The starting design was a 93-residue, four-helix minibinder set against a methyltransferase type 11 domain-containing protein from Pseudomonadota.

Target: MTEQKTSQVTQAQVATDFDNVAGDYEDKINSALAFAGREHSFYIDIKREHILRLGREHFPDLTELDVLDLGCGLGAYHPGLEGKFRELHGIDVSAQSVELAAARHPFVHYSTFDGARLPYRDGQFSIVFTVCVMHHVPPPQWTGFVAEIFRVTKAGGLVLVFEHNPYNPATQYIVKTCDIDKDAVLLRPGKLRRMFADAGFAKVETKTIISVPPAGQFLSRLDSFLGHLPFGAQYYLSGVKPPA

Starting binder: MSQEELYVFIVAYVVGKILQDAESFKQYADDSGMSAKEVARKFAAVYSFLLGPDFTKGFGVDKLDGMSDEEVLEVFRRMHRKFEREFLEKLRQ

Computed backbone of the complex, before any changes:
Amino acid sequence: MTEQKTSQVTQAQVATDFDNVAGDYEDKINSALAFAGREHSFYIDIKREHILRLGREHFPDLTELDVLDLGCGLGAYHPGLEGKFRELHGIDVSAQSVELAAARHPFVHYSTFDGARLPYRDGQFSIVFTVCVMHHVPPPQWTGFVAEIFRVTKAGGLVLVFEHNPYNPATQYIVKTCDIDKDAVLLRPGKLRRMFADAGFAKVETKTIISVPPAGQFLSRLDSFLGHLPFGAQYYLSGVKPPA
Amino acid sequence: MSQEELYVFIVAYVVGKILQDAESFKQYADDSGMSAKEVARKFAAVYSFLLGPDFTKGFGVDKLDGMSDEEVLEVFRRMHRKFEREFLEKLRQ
């Protein structure tokens, strides 16, 4: 009887403590997620470096390559890419965004398109990359979108897709609080791998990225200690169009 | 506890909670390109880093290679329940 009464009091105390901590927990979550979401330029720099690194791993000389940024918006990735490729192309459905991007980055060849057919020849680009674009594409159009990526990619060429990691709570918080993304269906890495493999790409792989903000010594030690965290805020897919 | 440290605790807690469901655990392993035991090892390493090297003792993490996926998930579930308790206690301090 005494131990059962003690156990009931402990359970009630744990339930009360959980309710109190749940309030503090929610505030602490929101603060930590707001902290993680504040480093926009950090995320751009990391992804640009992945594009360059993966390009250098796949090709002997980047300066001989024609490269497409599909869904380029205002060209956020373009300043750090000047002089890295033979030609850099950016394309978006927003004529206003393309106009502003062109004013900012005169070294880039900008175009607009209808979201379906790319105004490029078959096999035009050695690298096609797209960053946080596919979750805006309606799901019935995904197969066609990937088929156009495959078409404009050169035989032996590289495709890179960057997307939000649906398992990361900071991503879930941002999507929940963002009017533009609130109805988005985030792309799971496995599904994206299957879509690109089905379109004909080989060596289709995904890797999580953006585990550690650059200002964080604790997170840097954790990454060094554990290798890559399984919790990255984003991931990239890489794939190769087979040789002819 | 720093904001960086709290961030890692929160991510480990939220993801680990989602993965208590067997279907979610399997889907996460597939999406991550990991086996069930690789997932369990990654979380064990994170929990040990956050709460100390003795955290995982007694769960059989060193014997995961001999377990079925169902047994691995049960090891993971037990680790996460301990992690949740200790994390929530840490928040009260």

The binder's first helix lay along a largely nonpolar target surface that included P169, L219 and F231. Its second helix met target Y167 and a cluster of arginines, its third covered target F218 and F231, and its fourth reached target Y25. Nothing was measured in the lab; structures and effects alike were computed. Each variant was compared with the reference, the best design up to that point.

The swap F49A trimmed a ring in the binder's third helix that rested on target F218, L222 and F225. Predicted affinity was essentially unchanged, and the reference stayed. Alanine only grazed target L222, so the ring's packing apparently added little.

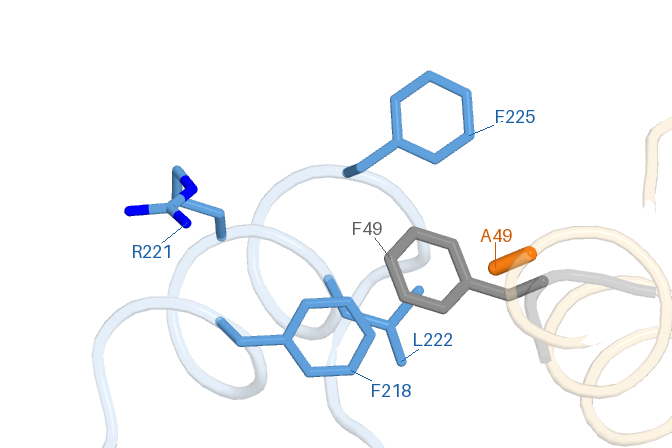
F49A beside target F218, L222 and F225, with the old side chain gray, the new one orange and target residues blue. Only one of the repeated predictions is pictured each time, with dashes for its possible hydrogen bonds; only those that persist from model to model count as bonds in the text.

L6K replaced a first-helix leucine that lay against target K28. The result was a predicted loss. The new lysine found no steady partner, perhaps because it traded nonpolar packing for a positive charge near another lysine.

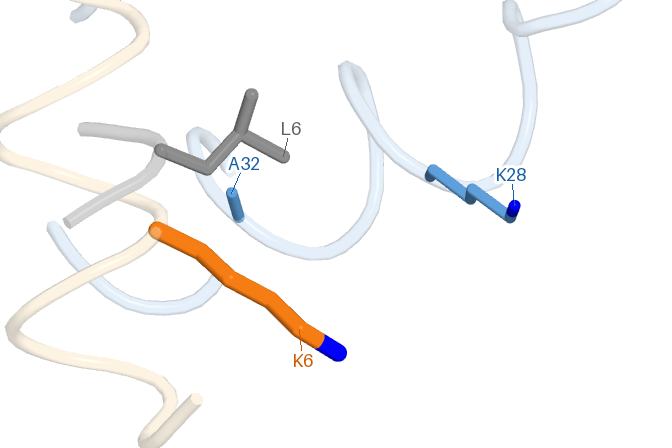
L6K with target K28 and A32.

V15I enlarged a first-helix valine touching target F231. Predicted affinity was higher, and this became the reference. Isoleucine kept that contact and also reached target Y167, suggesting that its extra carbon filled space between the two rings.

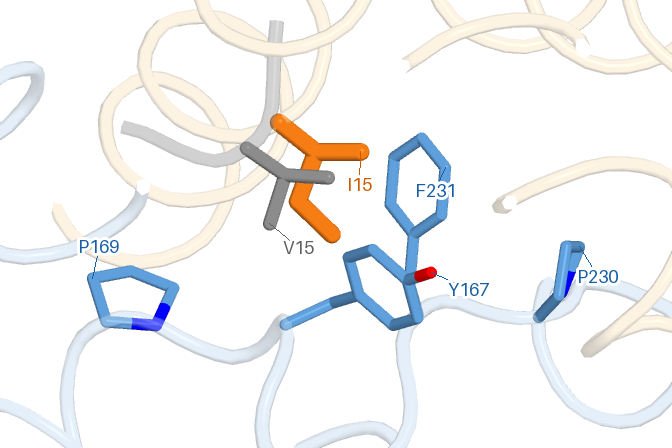
V15I with target Y167, P230 and F231.

In the third helix, K42I removed a lysine that hydrogen-bonded to the backbone of target H228. Predicted affinity fell. Isoleucine packed against target P230, but its side chain cannot donate a hydrogen bond, a plausible reason for the loss.

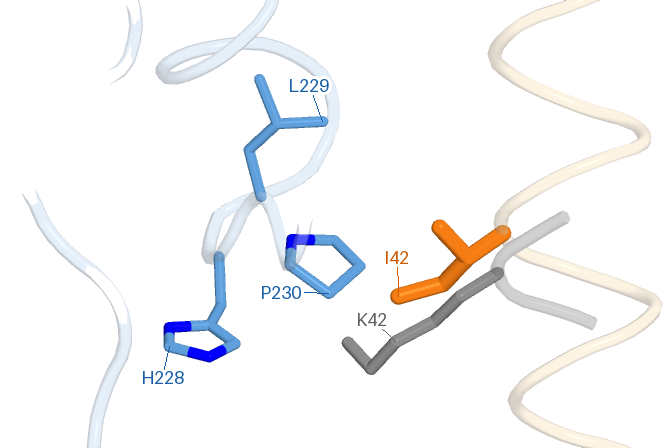
K42I with target H228, L229 and P230.

K17N/F87L/L91N changed three binder residues. K17 had formed a salt bridge with target D17 and touched target T10 and Q13; F87 and L91 both met target F18, and L91 also target V21 and Y25. A large predicted loss followed. The salt bridge vanished and N91 retained only target Y25, while L87 still met target F18. Either asparagine could have been costly, but the effects could not be separated.

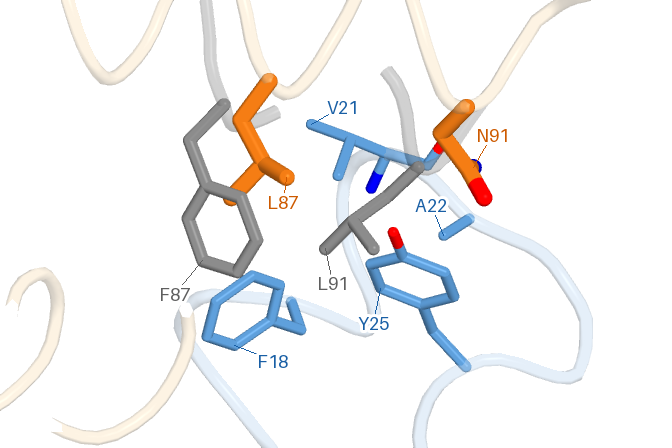
F87L and L91N with target F18, V21 and Y25.

Y13K replaced a first-helix tyrosine that packed on target V14 and F18 and hydrogen-bonded to target D17. This variant had lower predicted affinity. Lysine formed a salt bridge with that aspartate but lost the packing, which seems to have been worth more.

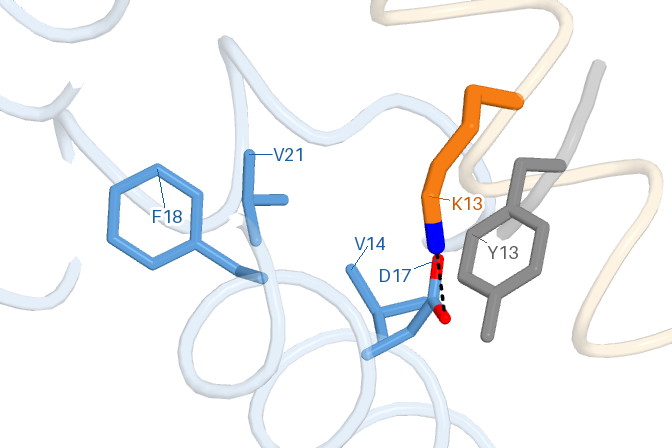
Y13K with target V14, D17 and F18.

A12S/F49L/L88A altered binder residues touching, respectively, target F231, target F218 and L222, and target F18. Together the swaps brought a predicted loss. S12 and A88 barely met the target, and L49 kept only target L222. Since alanine had been tolerated at position 49, the other two swaps were likelier causes, though neither was tested alone.

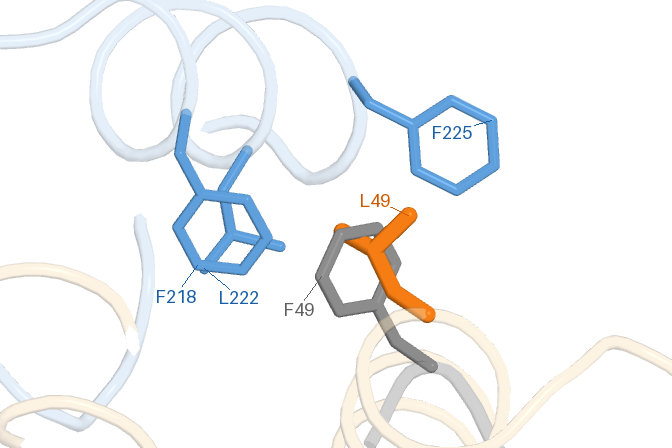
F49L with target F218, L222 and F225.

G33Q added a side chain in the loop after the binder's second helix, where glycine had just brushed target R193. It gave a predicted gain and became the reference. Glutamine lay along that arginine and hydrogen-bonded to both the side chain and backbone of target T206. Its length and amide tip probably let it use a strand that glycine could not reach.

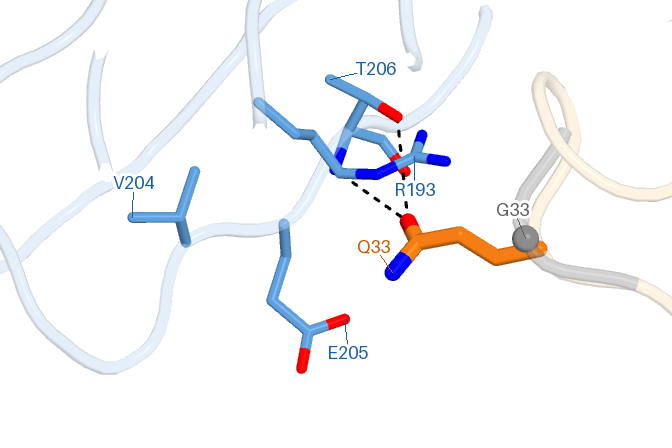
G33Q with target R193 and T206.

Next came Y13L/F87L/L88V. Binder Y13 hydrogen-bonded to target D17 and, like binder F87, touched target F18; L88 by then had no steady partner. Predicted affinity held about level, and the reference was retained. L13 packed on target D17 and F18, and V88 met F18 as L87 let go. Together with Y13K, this suggested that packing at position 13 counted for more than the hydrogen bond.

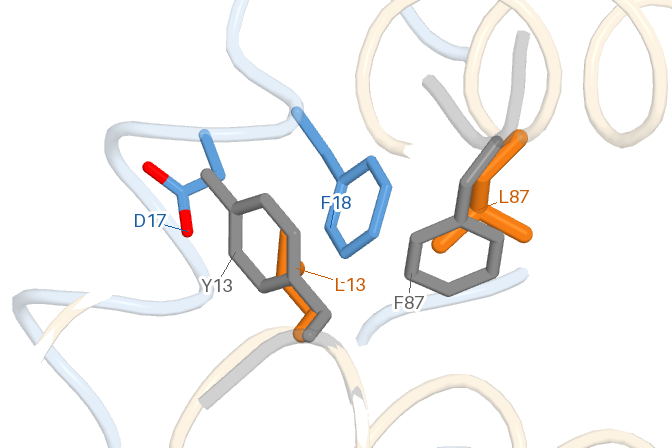
Y13L and F87L with target D17 and F18.

Y7W enlarged a first-helix ring that sat against target L33, A36 and P213 and hydrogen-bonded to target N168. Predicted affinity dropped. Tryptophan additionally reached target A170 and V212, but the hydrogen bond was gone. Broader contact apparently could not replace a well-placed hydroxyl.

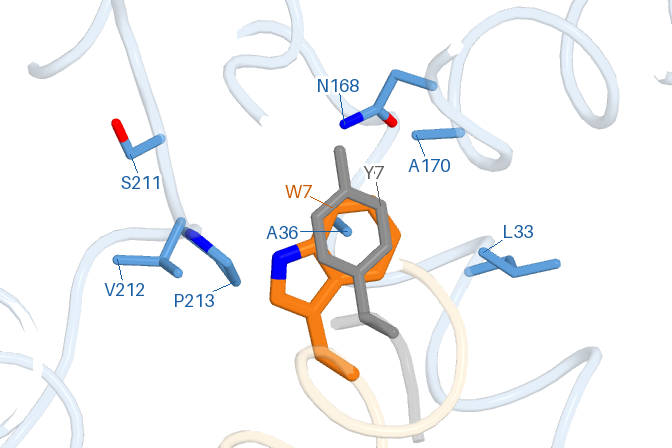
Y7W with target L33, A36, N168, V212 and P213.

E4K reversed a charge near the binder's N terminus, where glutamate touched target P214 and L219. The variant showed a predicted loss. Lysine gained a salt bridge to target D223 and packed on target V212, A215 and L219, so the contacts offered no clear explanation.

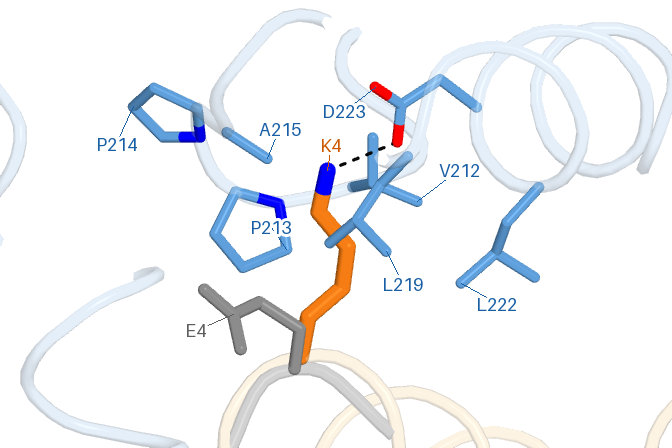
E4K with target P214, L219 and D223.

L91E put an acid in place of the fourth-helix leucine resting on target F18 and Y25. Predicted affinity was lower. Glutamate kept only the tyrosine contact, as asparagine had earlier, suggesting that this aromatic patch preferred a nonpolar partner.

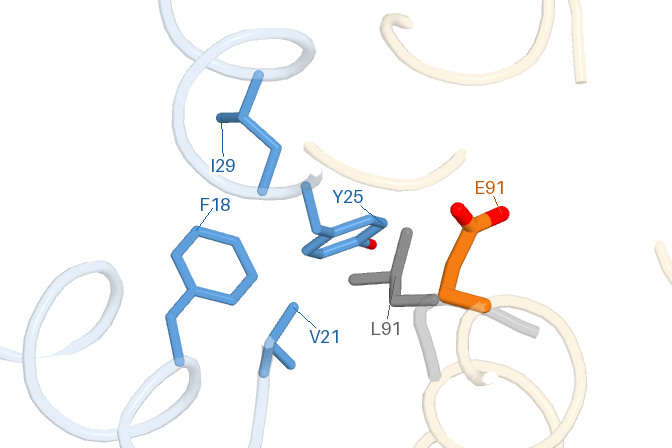
L91E with target F18 and Y25.

In A12W/K42I/L88D, binder A12 had touched target F231, K42 now lay against target P230, and L88 had no steady contact. The predicted loss was large. W12 and I42 kept those partners and D88 found none, but binder Y28 and Q33 lost their hydrogen bonds to the target. Tryptophan's bulk may have shifted the fit, although K42I had already been unfavorable alone.

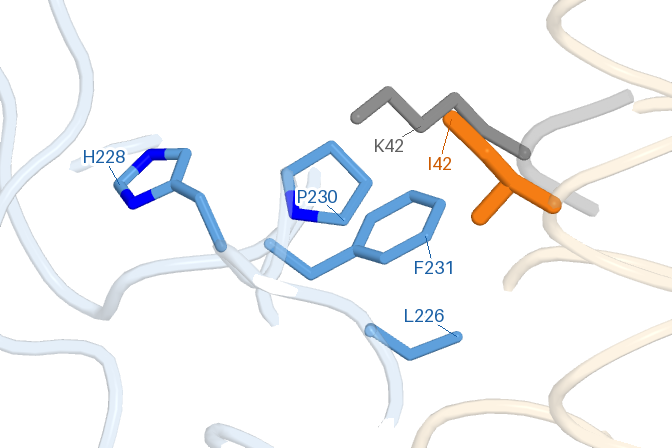
K42I with target H228, P230 and F231.

I18Q/L19I/Y28F spanned the binder's first two helices. I18 had touched target T10, L19 had no steady partner, and Y28 packed on target Y167 while hydrogen-bonding to the backbone of target P230. Predicted affinity rose, making this the reference. Q18 packed on target V14 and Y167 and hydrogen-bonded to the latter's backbone. I19 grazed that tyrosine, and F28 packed on both it and target P230. A closer fit around target Y167 may explain the gain, but no single swap could be credited.

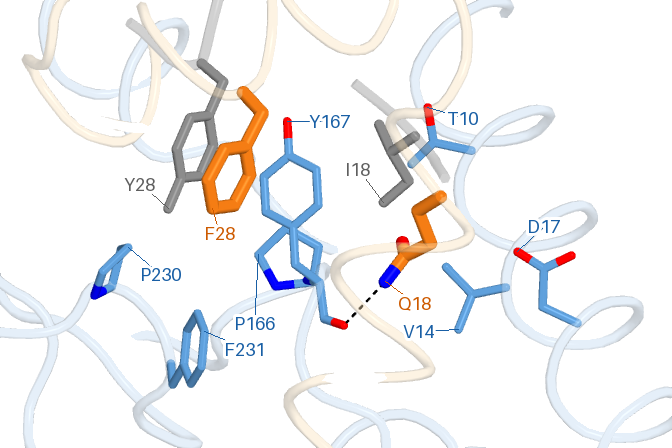
I18Q and Y28F with target V14, Y167 and P230.

E4T/V11G/A45K changed the binder's first and third helices. E4 now hydrogen-bonded to the backbone of target G216 and L219, V11 packed on target P169 and F231, and A45 skimmed target L226. Predicted affinity was much lower. T4 touched only target F218, G11 scarcely met its former partners, and binder Q18 lost its contacts, although K45 packed on target L226. Lost hydrogen bonds, a cavity and glycine's tendency to loosen helices could all have contributed.

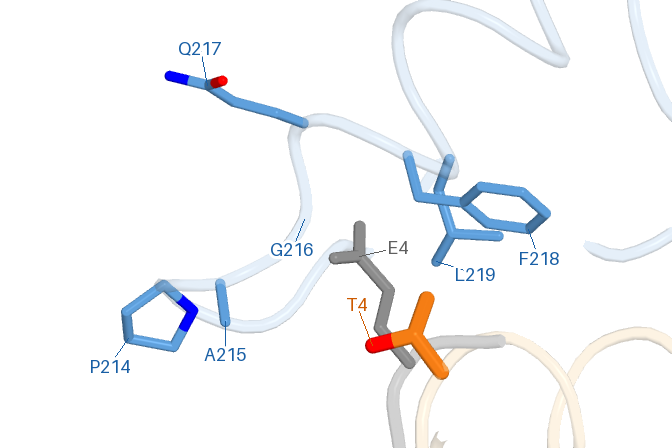
E4T with target G216, F218 and L219.

The best design carried V15I/I18Q/L19I/Y28F/G33Q. Its predicted affinity was far higher than the starting design's, and its interface was modelled with confidence.

Final binder: MSQEELYVFIVAYVIGKQIQDAESFKQFADDSQMSAKEVARKFAAVYSFLLGPDFTKGFGVDKLDGMSDEEVLEVFRRMHRKFEREFLEKLRQ

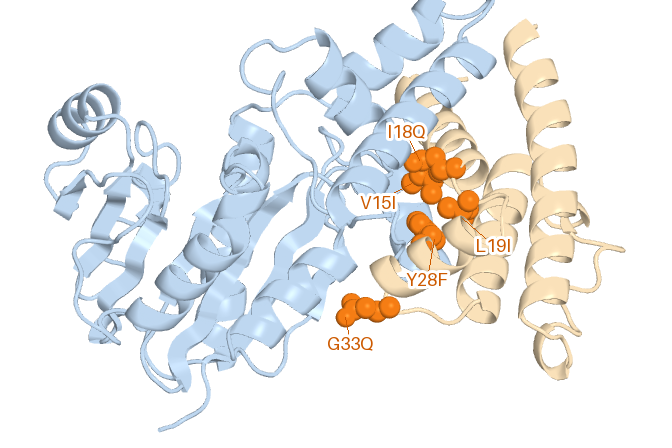
The final complex, with the target pale blue, the binder pale orange and side chains that differ from the start as orange spheres.

The predictions favored a nonpolar core against target Y167, P169, P230 and F231, supplied by binder V11, I15 and F28, with isoleucine preferred over valine at position 15. Around it they favored well-placed polar groups: binder Y7 at target N168, Q33 at target T206, E4 and K42 at the target backbone, and possibly Q18 at target Y167. Binder D30 and D31 paired with the target's arginines but were never varied. Leucine suited binder positions 6 and 91, and position 13 appeared to need a side chain that could pack on target F18, whereas the ring at 49 was dispensable. The swaps to avoid, by these predictions, were those that put charge on the packing positions, reversed the charge at position 4, or traded the hydrogen bonds of Y7 and K42 for nonpolar contact.